# Substitutions in a nanobody against SKA complex subunit 1

Target, SKA complex subunit 1: MRGRLTLAQINTTLQALHAAAASKYKILHQNPKSMPTAVCSLYHRFQEEETKETKGEIFVVEADLKEFTQLKMDKRFHTILNVLRHCQRVREVRGGRLVRYVLC

Starting nanobody, numbered sequentially along the chain: QVQLQESGGGLVQAGGSLRLSCTASGRTSDTLSMGWFRQAPGKDREFVAAIRLQLGTTDNAGSVKGRFTISRDNAKNTVYLQMNSLKPEDTAVYYCAAADSFRLRDEDKYKYWGQGTQVTVSS

Predicted structure:
Amino acid sequence: MRGRLTLAQINTTLQALHAAAASKYKILHQNPKSMPTAVCSLYHRFQEEETKETKGEIFVVEADLKEFTQLKMDKRFHTILNVLRHCQRVREVRGGRLVRYVLC
Amino acid sequence: QVQLQESGGGLVQAGGSLRLSCTASGRTSDTLSMGWFRQAPGKDREFVAAIRLQLGTTDNAGSVKGRFTISRDNAKNTVYLQMNSLKPEDTAVYYCAAADSFRLRDEDKYKYWGQGTQVTVSS
């Protein structure tokens, strides 16, 4: 069965990607000594996920989408992601058994 | 280990406003979000609004968007729900809830619940 994508569905997914990134980088800009333990664990994970290829870029991983959004990582999501990659709004950077979605 | 106390409910005419408060006490150090759910008679409990305490980011149900505003005072361990332009369909028991998760709409993540406060909107 063939699914039809709308501009609204694509924009909703893109907005969710940016919202997840905003939450991640807001945590990264805080002092880890003033954080609850669970937030501090996220802070350290975000730092460990940085690579030379992502330095200076804004990126999220699947765990960030699960943590901060209601997105389902299903076939429609991946179809929308392919559209966003073709339109150069998202890049995928792979390494260390992790896919990083860089927002462009 | 977290206790929640709601206040601010009551009777109000349609078009009016109320402000609900919820204060958390006990072992609150791992609480990441707080929010409000409501239950009208004969209906399932539904999400209203929630806030990530450390981030300040919020989410509101579509039915209350633009009318209800959630906010926080972390120094007092308190969240507020400002309810404006109230309608009879907003009549419900409003429950404060707290979660050790940033997933705001997932009711099953909310482990601690208040006893509820009645909001009644008359036409």
């Amino acid at each position: 069965m063939r699914g039809r994508l709308t501009l609204a569905q694509i924009n909703t997914t893109l907005q969710a990607l940016h919202a997840a990134a905003a939450s991640k980088y807001k945590i990264l800009h805080q002092n880890p000594k003033s954080m609850p333990t669970a937030v501090c664990s996220l802070y350290h994970r975000f730092q460990e996920e940085e690579t030379k290829e992502t330095k200076g870029e804004i990126f999220v991983v699947e765990a960030d989408l699960k943590e901060f959004t209601q997105l389902k990582m299903d076939k429609r999501f991946h179809t929308i992601l392919n559209v966003l990659r073709h339109c150069q709004r998202v890049r995928e950077v792979r390494g260390g058994r992790l896919v990083r979605y860089v927002l462009c | 280990q977290v206790q929640l106390q709601e206040s601010g409910g009551g009777l109000v005419q349609a078009g009016g406003s109320l402000r609900l408060s919820c204060t958390a006490s006990g072992r609150t150090s791992d609480t990441l979000s707080m929010g409000w759910f409501r239950q009208a008679p004969g209906k399932d409990r539904e999400f209203v609004a929630a806030i990530r305490l450390q981030l300040g980011t919020t989410d509101n149900a579509g039915s209350v968007k633009g009318r209800f505003t959630i906010s926080r005072d972390n120094a007092k361990n308190t969240v507020y729900l400002q309810m404006n332009s109230l309608k009879p369909e907003d009549t419900a028991v409003y429950y404060c809830a707290a979660a050790d998760s940033f997933r705001l709409r997932d009711e099953d993540k909310y482990k601690y619940w208040g006893q509820g406060t009645q909001v009644t909107v008359s036409s």

All structures were computed rather than measured, as was every judgment that a change raised, lowered or preserved binding.

Variant 1. L32Y and L55I were made in the starting nanobody. Leu32, in CDR1, had rested against the target's Ala38, while Leu55, in CDR2, lay along the target's helical Ser23, Lys26 and Ile27 and made a backbone hydrogen bond to Lys26. The pair was predicted to weaken binding and was dropped. No reliable placement on the target emerged, so neither tyrosine's bulky, polar ring nor isoleucine's branching could be singled out.

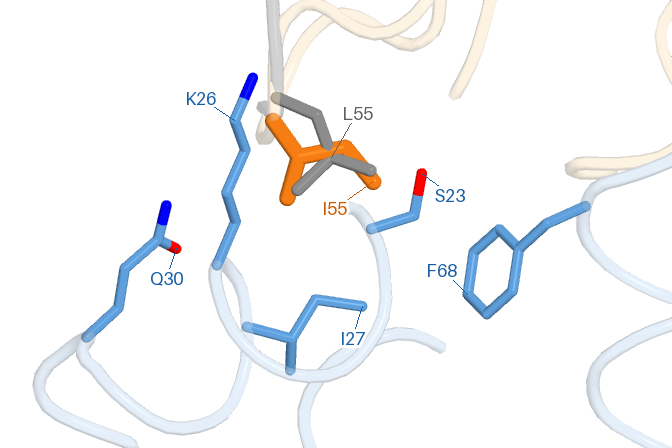
L55I near target Ser23, Lys26 and Ile27, with the old side chain gray, the new one orange and target residues blue. Throughout, dashed lines are the polar contacts of just the one model drawn; a bond that most other predictions lack is treated as absent in the text.

Variant 2. F102K, R103N and R105Q altered CDR3. Phe102 had nestled among the target's Val39, Leu42, Glu67 and Phe68, Arg103 had hydrogen-bonded to the backbone of target Lys66 and Thr69, and Arg105 had leaned on target Gln70. The modelled interaction got weaker, and the starting sequence remained the working design. The binding arrangement was uncertain. Putting a charged lysine into a largely hydrophobic patch was a plausible cost, although both arginines had gone too.

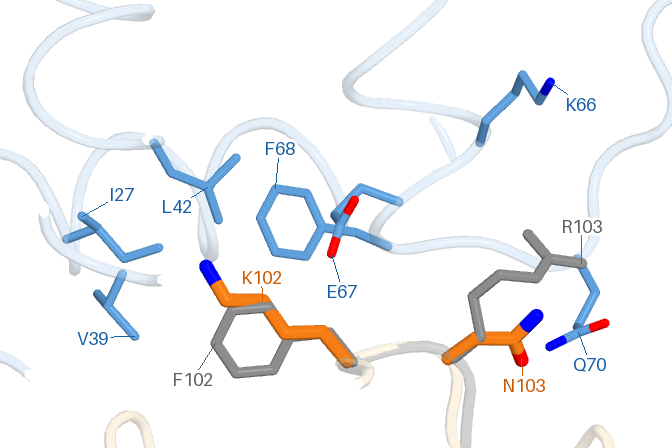
F102K and R103N, laid onto the earlier design's pose, near target Val39, Leu42, Lys66 and Phe68.

Variant 3. T57Q replaced a CDR2 threonine that had made no lasting contact with the target. This variant was predicted to bind better and became the working design. Gln57 hydrogen-bonded to target Ser23, probably because its longer side chain spanned a gap that threonine could not. The nanobody's Arg52 also gained a hydrogen bond to Ser23 and contact with target Phe68, and its Phe102 reached target Ile27.

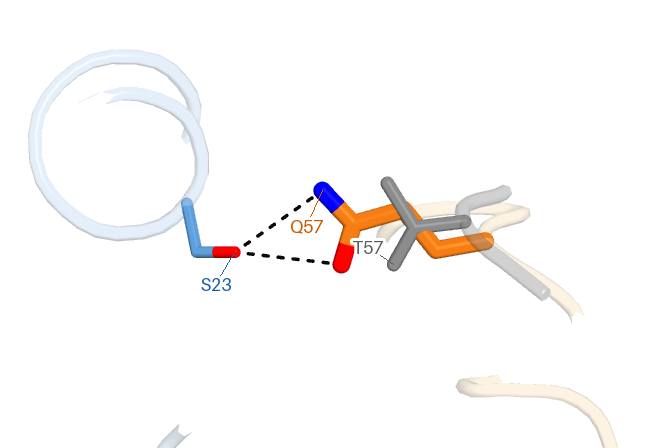
T57Q beside target Ser23.

Variant 4. R105N and D106L changed neighboring CDR3 residues, each of which had only grazed target Gln70. Together they were predicted to destabilize the complex greatly, and were discarded. The model could not place this nanobody with confidence. Such faint original contacts did not explain so large a loss, which may have involved the shape of the loop itself.

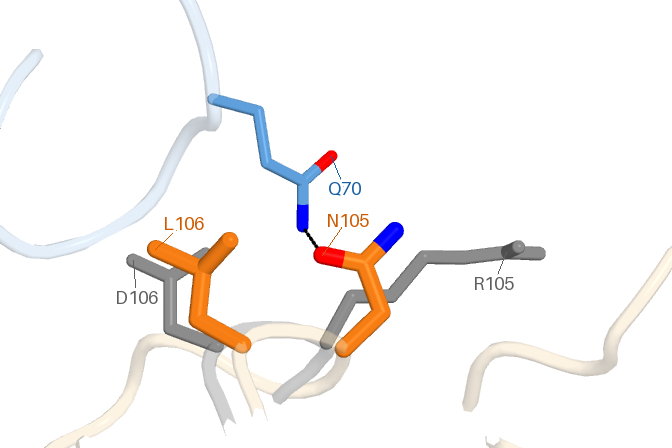
R105N and D106L beside target Gln70.

Variant 5. Q54K was combined with K111D. Gln54, in CDR2, had hydrogen-bonded to target Gln30 and also touched Pro36 and Val39, whereas Lys111, in CDR3, had no consistent partner on the target. Predicted binding was far worse, so the working design stood. No dependable complex was obtained. Lysine lacks an amide's ability to both donate and accept hydrogen bonds, which may have mattered beside Gln30, but the charge reversal at 111 could also have contributed.

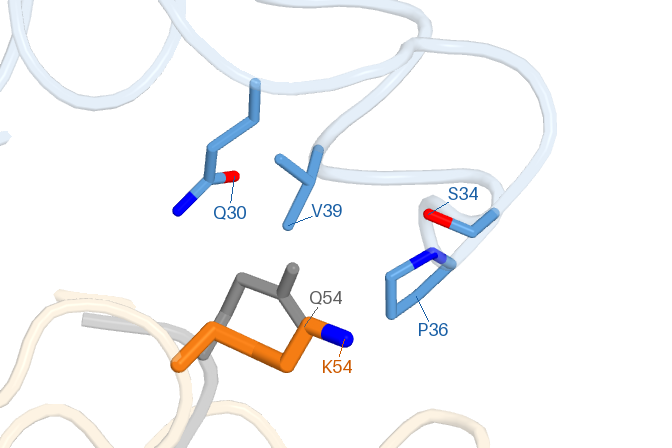
Q54K near target Gln30, Pro36 and Val39.

Variant 6. L55F, D100N and R103V came next. Leu55 had covered target Ser23, Lys26 and Ile27, Asp100 in CDR3 had no regular target contact, and Arg103 had bonded to the backbone of target Lys66 and Thr69. The combination was predicted to impair binding severely and was rejected. Its position on the target was unresolved. A rigid ring at 55 might have crowded the helix, or valine at 103 might have been too short to engage the target.

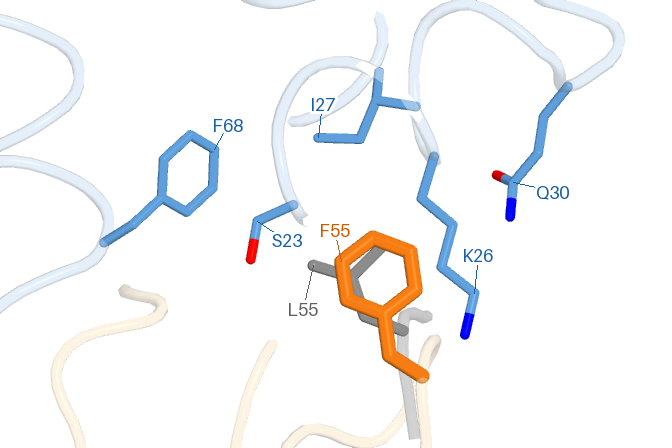
L55F near target Ser23, Lys26 and Ile27.

Variant 7. L32F, Q57E and R103Q involved all three CDRs. Leu32 had touched target Ala38, Gln57 had bonded to target Ser23, and Arg103 to the backbone of target Lys66 and Thr69. The modelled interaction got stronger, and all three substitutions were carried forward. Phe32 extended to target Val39, Glu57 added a salt bridge with target Lys26, and Gln103 added a hydrogen bond to target Gln70, each keeping its predecessor's contacts. The nanobody's Gln54 and Phe102 also gained backbone hydrogen bonds to target Gln30 and Glu67, respectively. Charge pairing was an attractive explanation, though this variant could not apportion the credit.

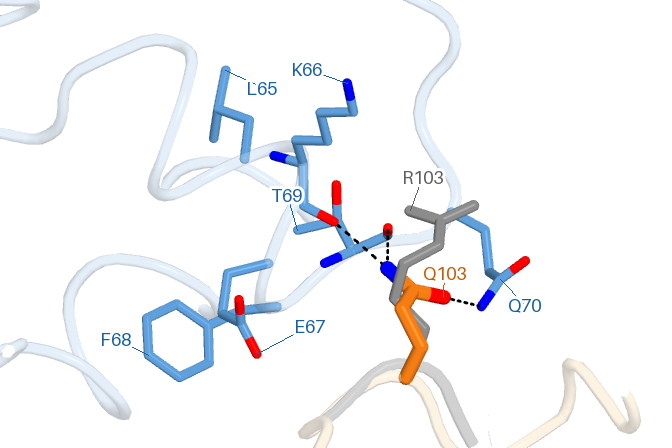
R103Q near target Lys66, Thr69 and Gln70.

Variant 8. S29A, L55I and F102V were introduced together. Ser29, in CDR1, had brushed target Pro36 and Thr37, and Leu55 had lain over target Ser23, Lys26 and Ile27. Phe102 had contacted target Ile27, Val39, Leu42, Glu67 and Phe68. The variant was predicted to bind much worse and was set aside. It had no trustworthy bound structure. The likeliest problem was that valine, though hydrophobic, was too small to fill the space left by the phenylalanine ring.

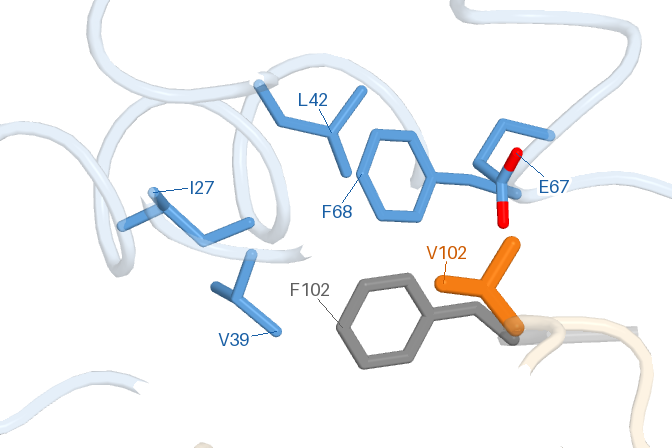
F102V, laid onto the earlier design's pose, among target Ile27, Val39, Leu42, Glu67 and Phe68.

Variant 9. S29D and Q103L replaced the serine that skimmed target Pro36 and Thr37 and the glutamine that hydrogen-bonded to target Lys66, Thr69 and Gln70. These substitutions were predicted to improve binding, and both entered the working design. Asp29 stayed peripheral, lightly touching target Pro36, Thr37 and Ala38, while Leu103 settled against target Phe68 and Thr69. Burying nonpolar surface may have outweighed the lost hydrogen bonds, although the aspartate's share was unknown. The gain came even though the nanobody's Arg52 stopped resting on Phe68 and its Phe102 lost both the Val39 contact and the backbone bond to Glu67.

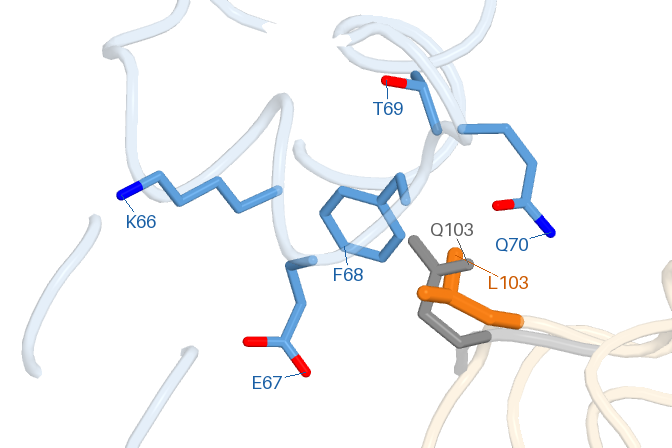
Q103L near target Phe68, Thr69 and Gln70.

Variant 10. E57Q removed the charge from the glutamate that engaged target Ser23 and Lys26. The substitution was predicted to weaken binding, so Glu57 stayed. Glutamine kept the hydrogen bond to Ser23 but could not form the salt bridge, and a regained backbone bond between the nanobody's Leu55 and Lys26 did not compensate. Because the two side chains are nearly the same shape, this single change was good evidence that the negative charge mattered.

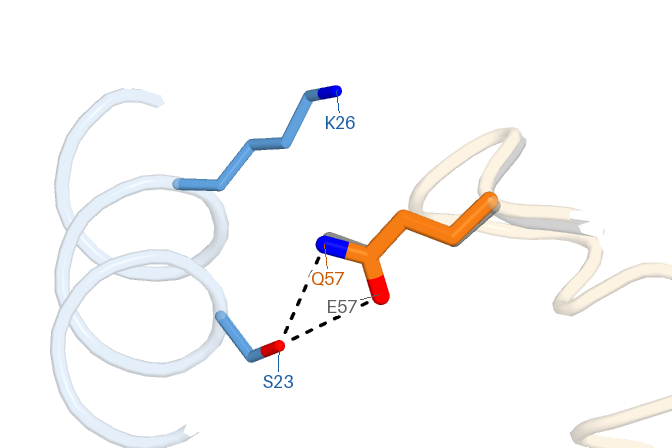
E57Q beside target Ser23 and Lys26.

Variant 11. R105N and D106L were tried again in the current working design, where Arg105 had no persistent target contact and Asp106 just reached target Gln70. Once more the modelled interaction became far weaker, and neither was kept. The bound arrangement was again indeterminate. The repeat suggested a cost that did not depend on the intervening substitutions, but the contacts left it unexplained.

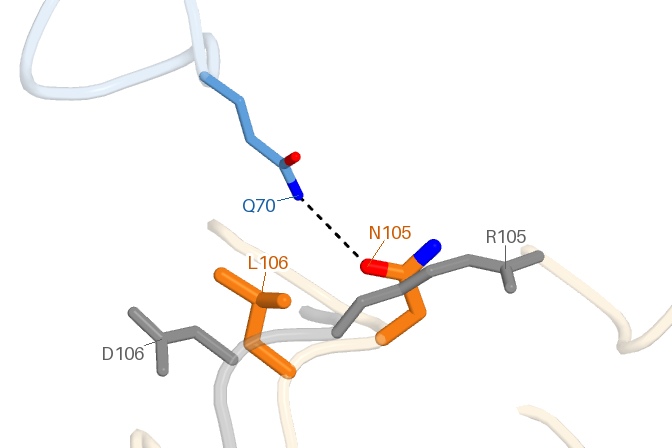
D106L and R105N near target Gln70.

Variant 12. D29Q, R52I and L55M altered CDR1 and CDR2. Asp29 had sat at the fringe of target Pro36, Thr37 and Ala38, and Leu55 against target Ser23, Lys26 and Ile27. Arg52 had hydrogen-bonded to both target Ser23 and the backbone of Phe68. A large loss of binding was predicted, leaving the working design unchanged. No convincing complex could be modelled. An isoleucine side chain cannot reproduce arginine's polar bridge between two target helices, making R52I a reasonable but unproven suspect.

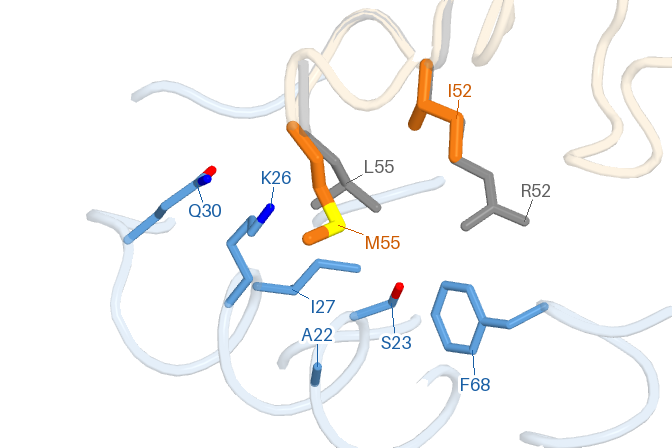
L55M and R52I, laid onto the earlier design's pose, near target Ser23, Lys26, Ile27 and Phe68.

Variant 13. F32L, Q54W and L103A redistributed bulk across the interface. Phe32 had contacted target Ala38 and Val39, Gln54 had hydrogen-bonded to target Gln30 and touched Met35, and Leu103 had rested on target Phe68 and Thr69. This variant was predicted to bind worse and was not adopted. Trp54 spread over target Ile27, Gln30, Met35, Pro36 and Val39 but lacked the hydrogen bonds, and the nanobody's Leu55 lost contact with Ile27. Leu32 kept only Val39, and Ala103 made no sustained contact. The tryptophan's broader footprint apparently could not offset these losses.

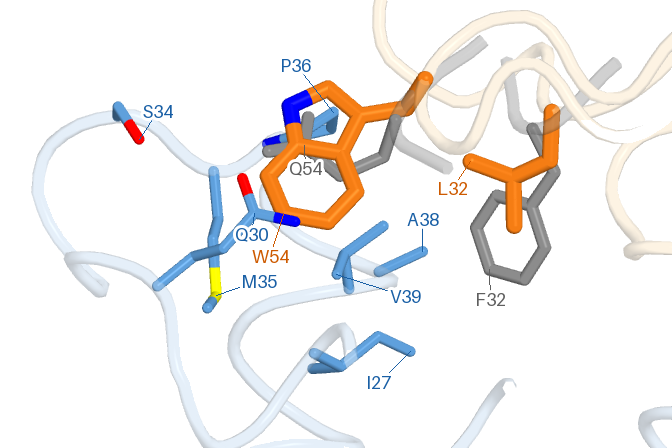
Q54W and F32L near target Gln30, Met35, Pro36, Ala38 and Val39.

Variant 14. L55I alone exchanged the leucine over target Ser23, Lys26 and Ile27 for its isomer. Predicted binding was essentially unchanged, and the working design kept leucine. Ile55 touched the same residues, while the nanobody's Glu57 lay more closely against Lys26. The site seemed to accept either shape, which pointed to the accompanying substitutions in variants 1 and 8, including L32Y and F102V, as the likelier sources of those losses.

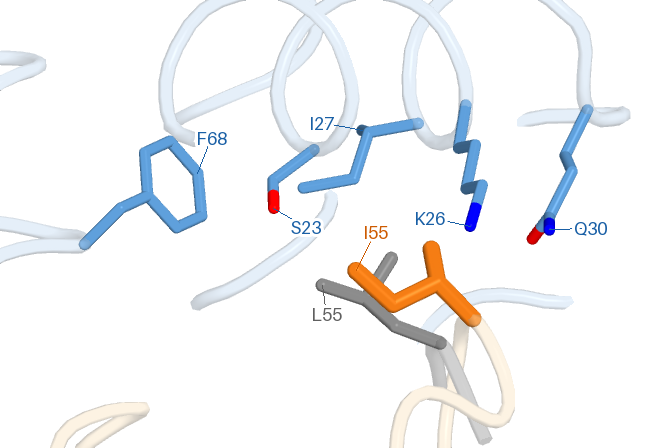
L55I against target Ser23, Lys26 and Ile27.

Variant 15. F32L was paired with D106L. Phe32 had lain on target Ala38 and Val39, and Asp106 had only brushed target Gln70. The pair was predicted to stabilize the complex and was carried forward. Leu106 made fuller contact with Gln70, whereas Leu32 only grazed target Ala38, Val39 and Glu67, and the nanobody's Gln54 lost contact with target Met35. The new nonpolar contact at 106 may have supplied the gain, although it was not tested alone. Since leucine was accommodated here with Arg105 intact, R105N became the likelier cause of the losses in variants 4 and 11.

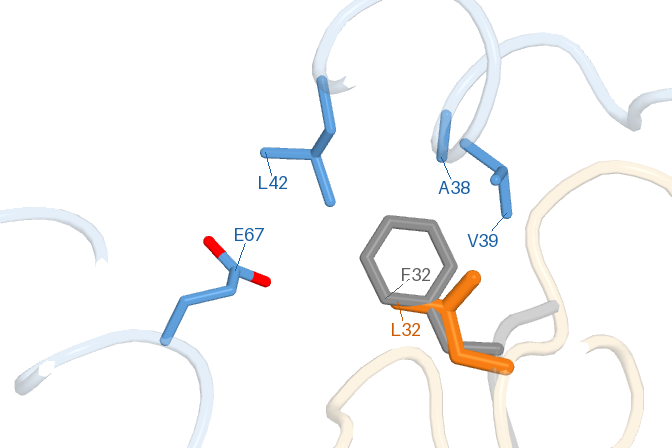
F32L near target Ala38, Val39 and Glu67.

Variant 16. F102N put a small amide in place of the ring that now rested on target Glu67 and Phe68. It was predicted to impair binding drastically, and Phe102 was retained. The nanobody could no longer be positioned reliably. This isolated substitution agreed with the lysine and valine variants in suggesting that the site needed a large hydrophobic side chain.

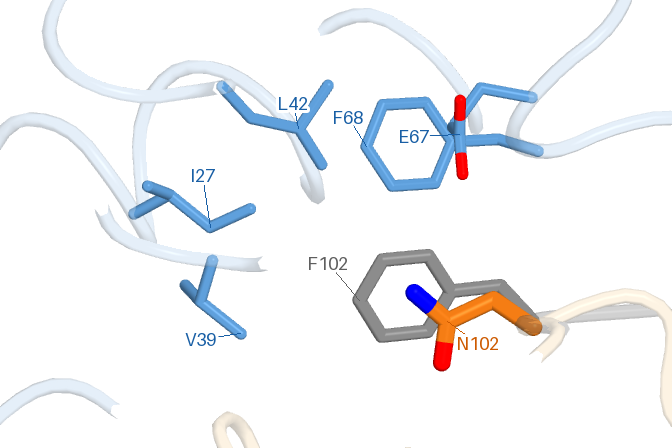
F102N, laid onto the earlier design's pose, near target Glu67 and Phe68.

The best design overall was variant 15, which differed from the start by S29D, T57E, R103L and D106L. It had a confidently modelled interface and was predicted to bind far better than the starting nanobody.

Final sequence: QVQLQESGGGLVQAGGSLRLSCTASGRTDDTLSMGWFRQAPGKDREFVAAIRLQLGETDNAGSVKGRFTISRDNAKNTVYLQMNSLKPEDTAVYYCAAADSFLLRLEDKYKYWGQGTQVTVSS

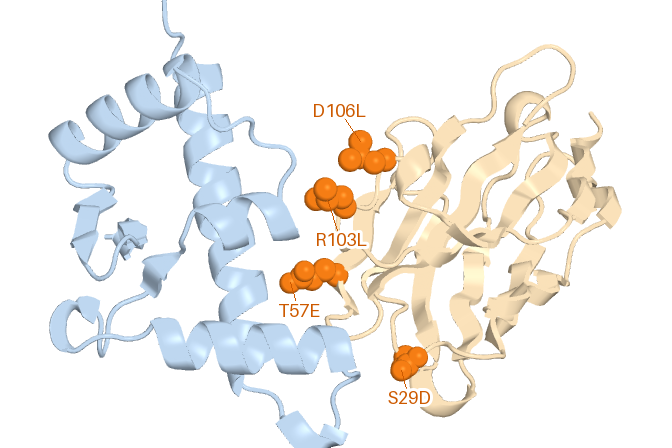
The whole final complex, with the target pale blue, the nanobody pale orange and side chains that differ from the start as orange spheres.

In CDR2, the predictions favored a long, negatively charged side chain at 57 to engage the target's Ser23 and Lys26, and leucine or isoleucine at 55 to cover that helix. They also supported keeping Arg52, bridging target Ser23 and Phe68, and Gln54, hydrogen-bonded to target Gln30, though neither was changed alone. In CDR3, they favored phenylalanine at 102 against target Glu67 and Phe68, with leucines at 103 and 106 against target Phe68, Thr69 and Gln70; both leucines arrived alongside other substitutions. In CDR1, position 32 accepted leucine or phenylalanine, and Asp29 remained peripheral.

The clearest things to avoid were a small, polar residue at 102 and loss of the charge at 57. Evidence from combined substitutions also argued against lysine or valine at 102, tyrosine at 32, short side chains at 103, and replacing Arg105 despite its sparse contact with the target.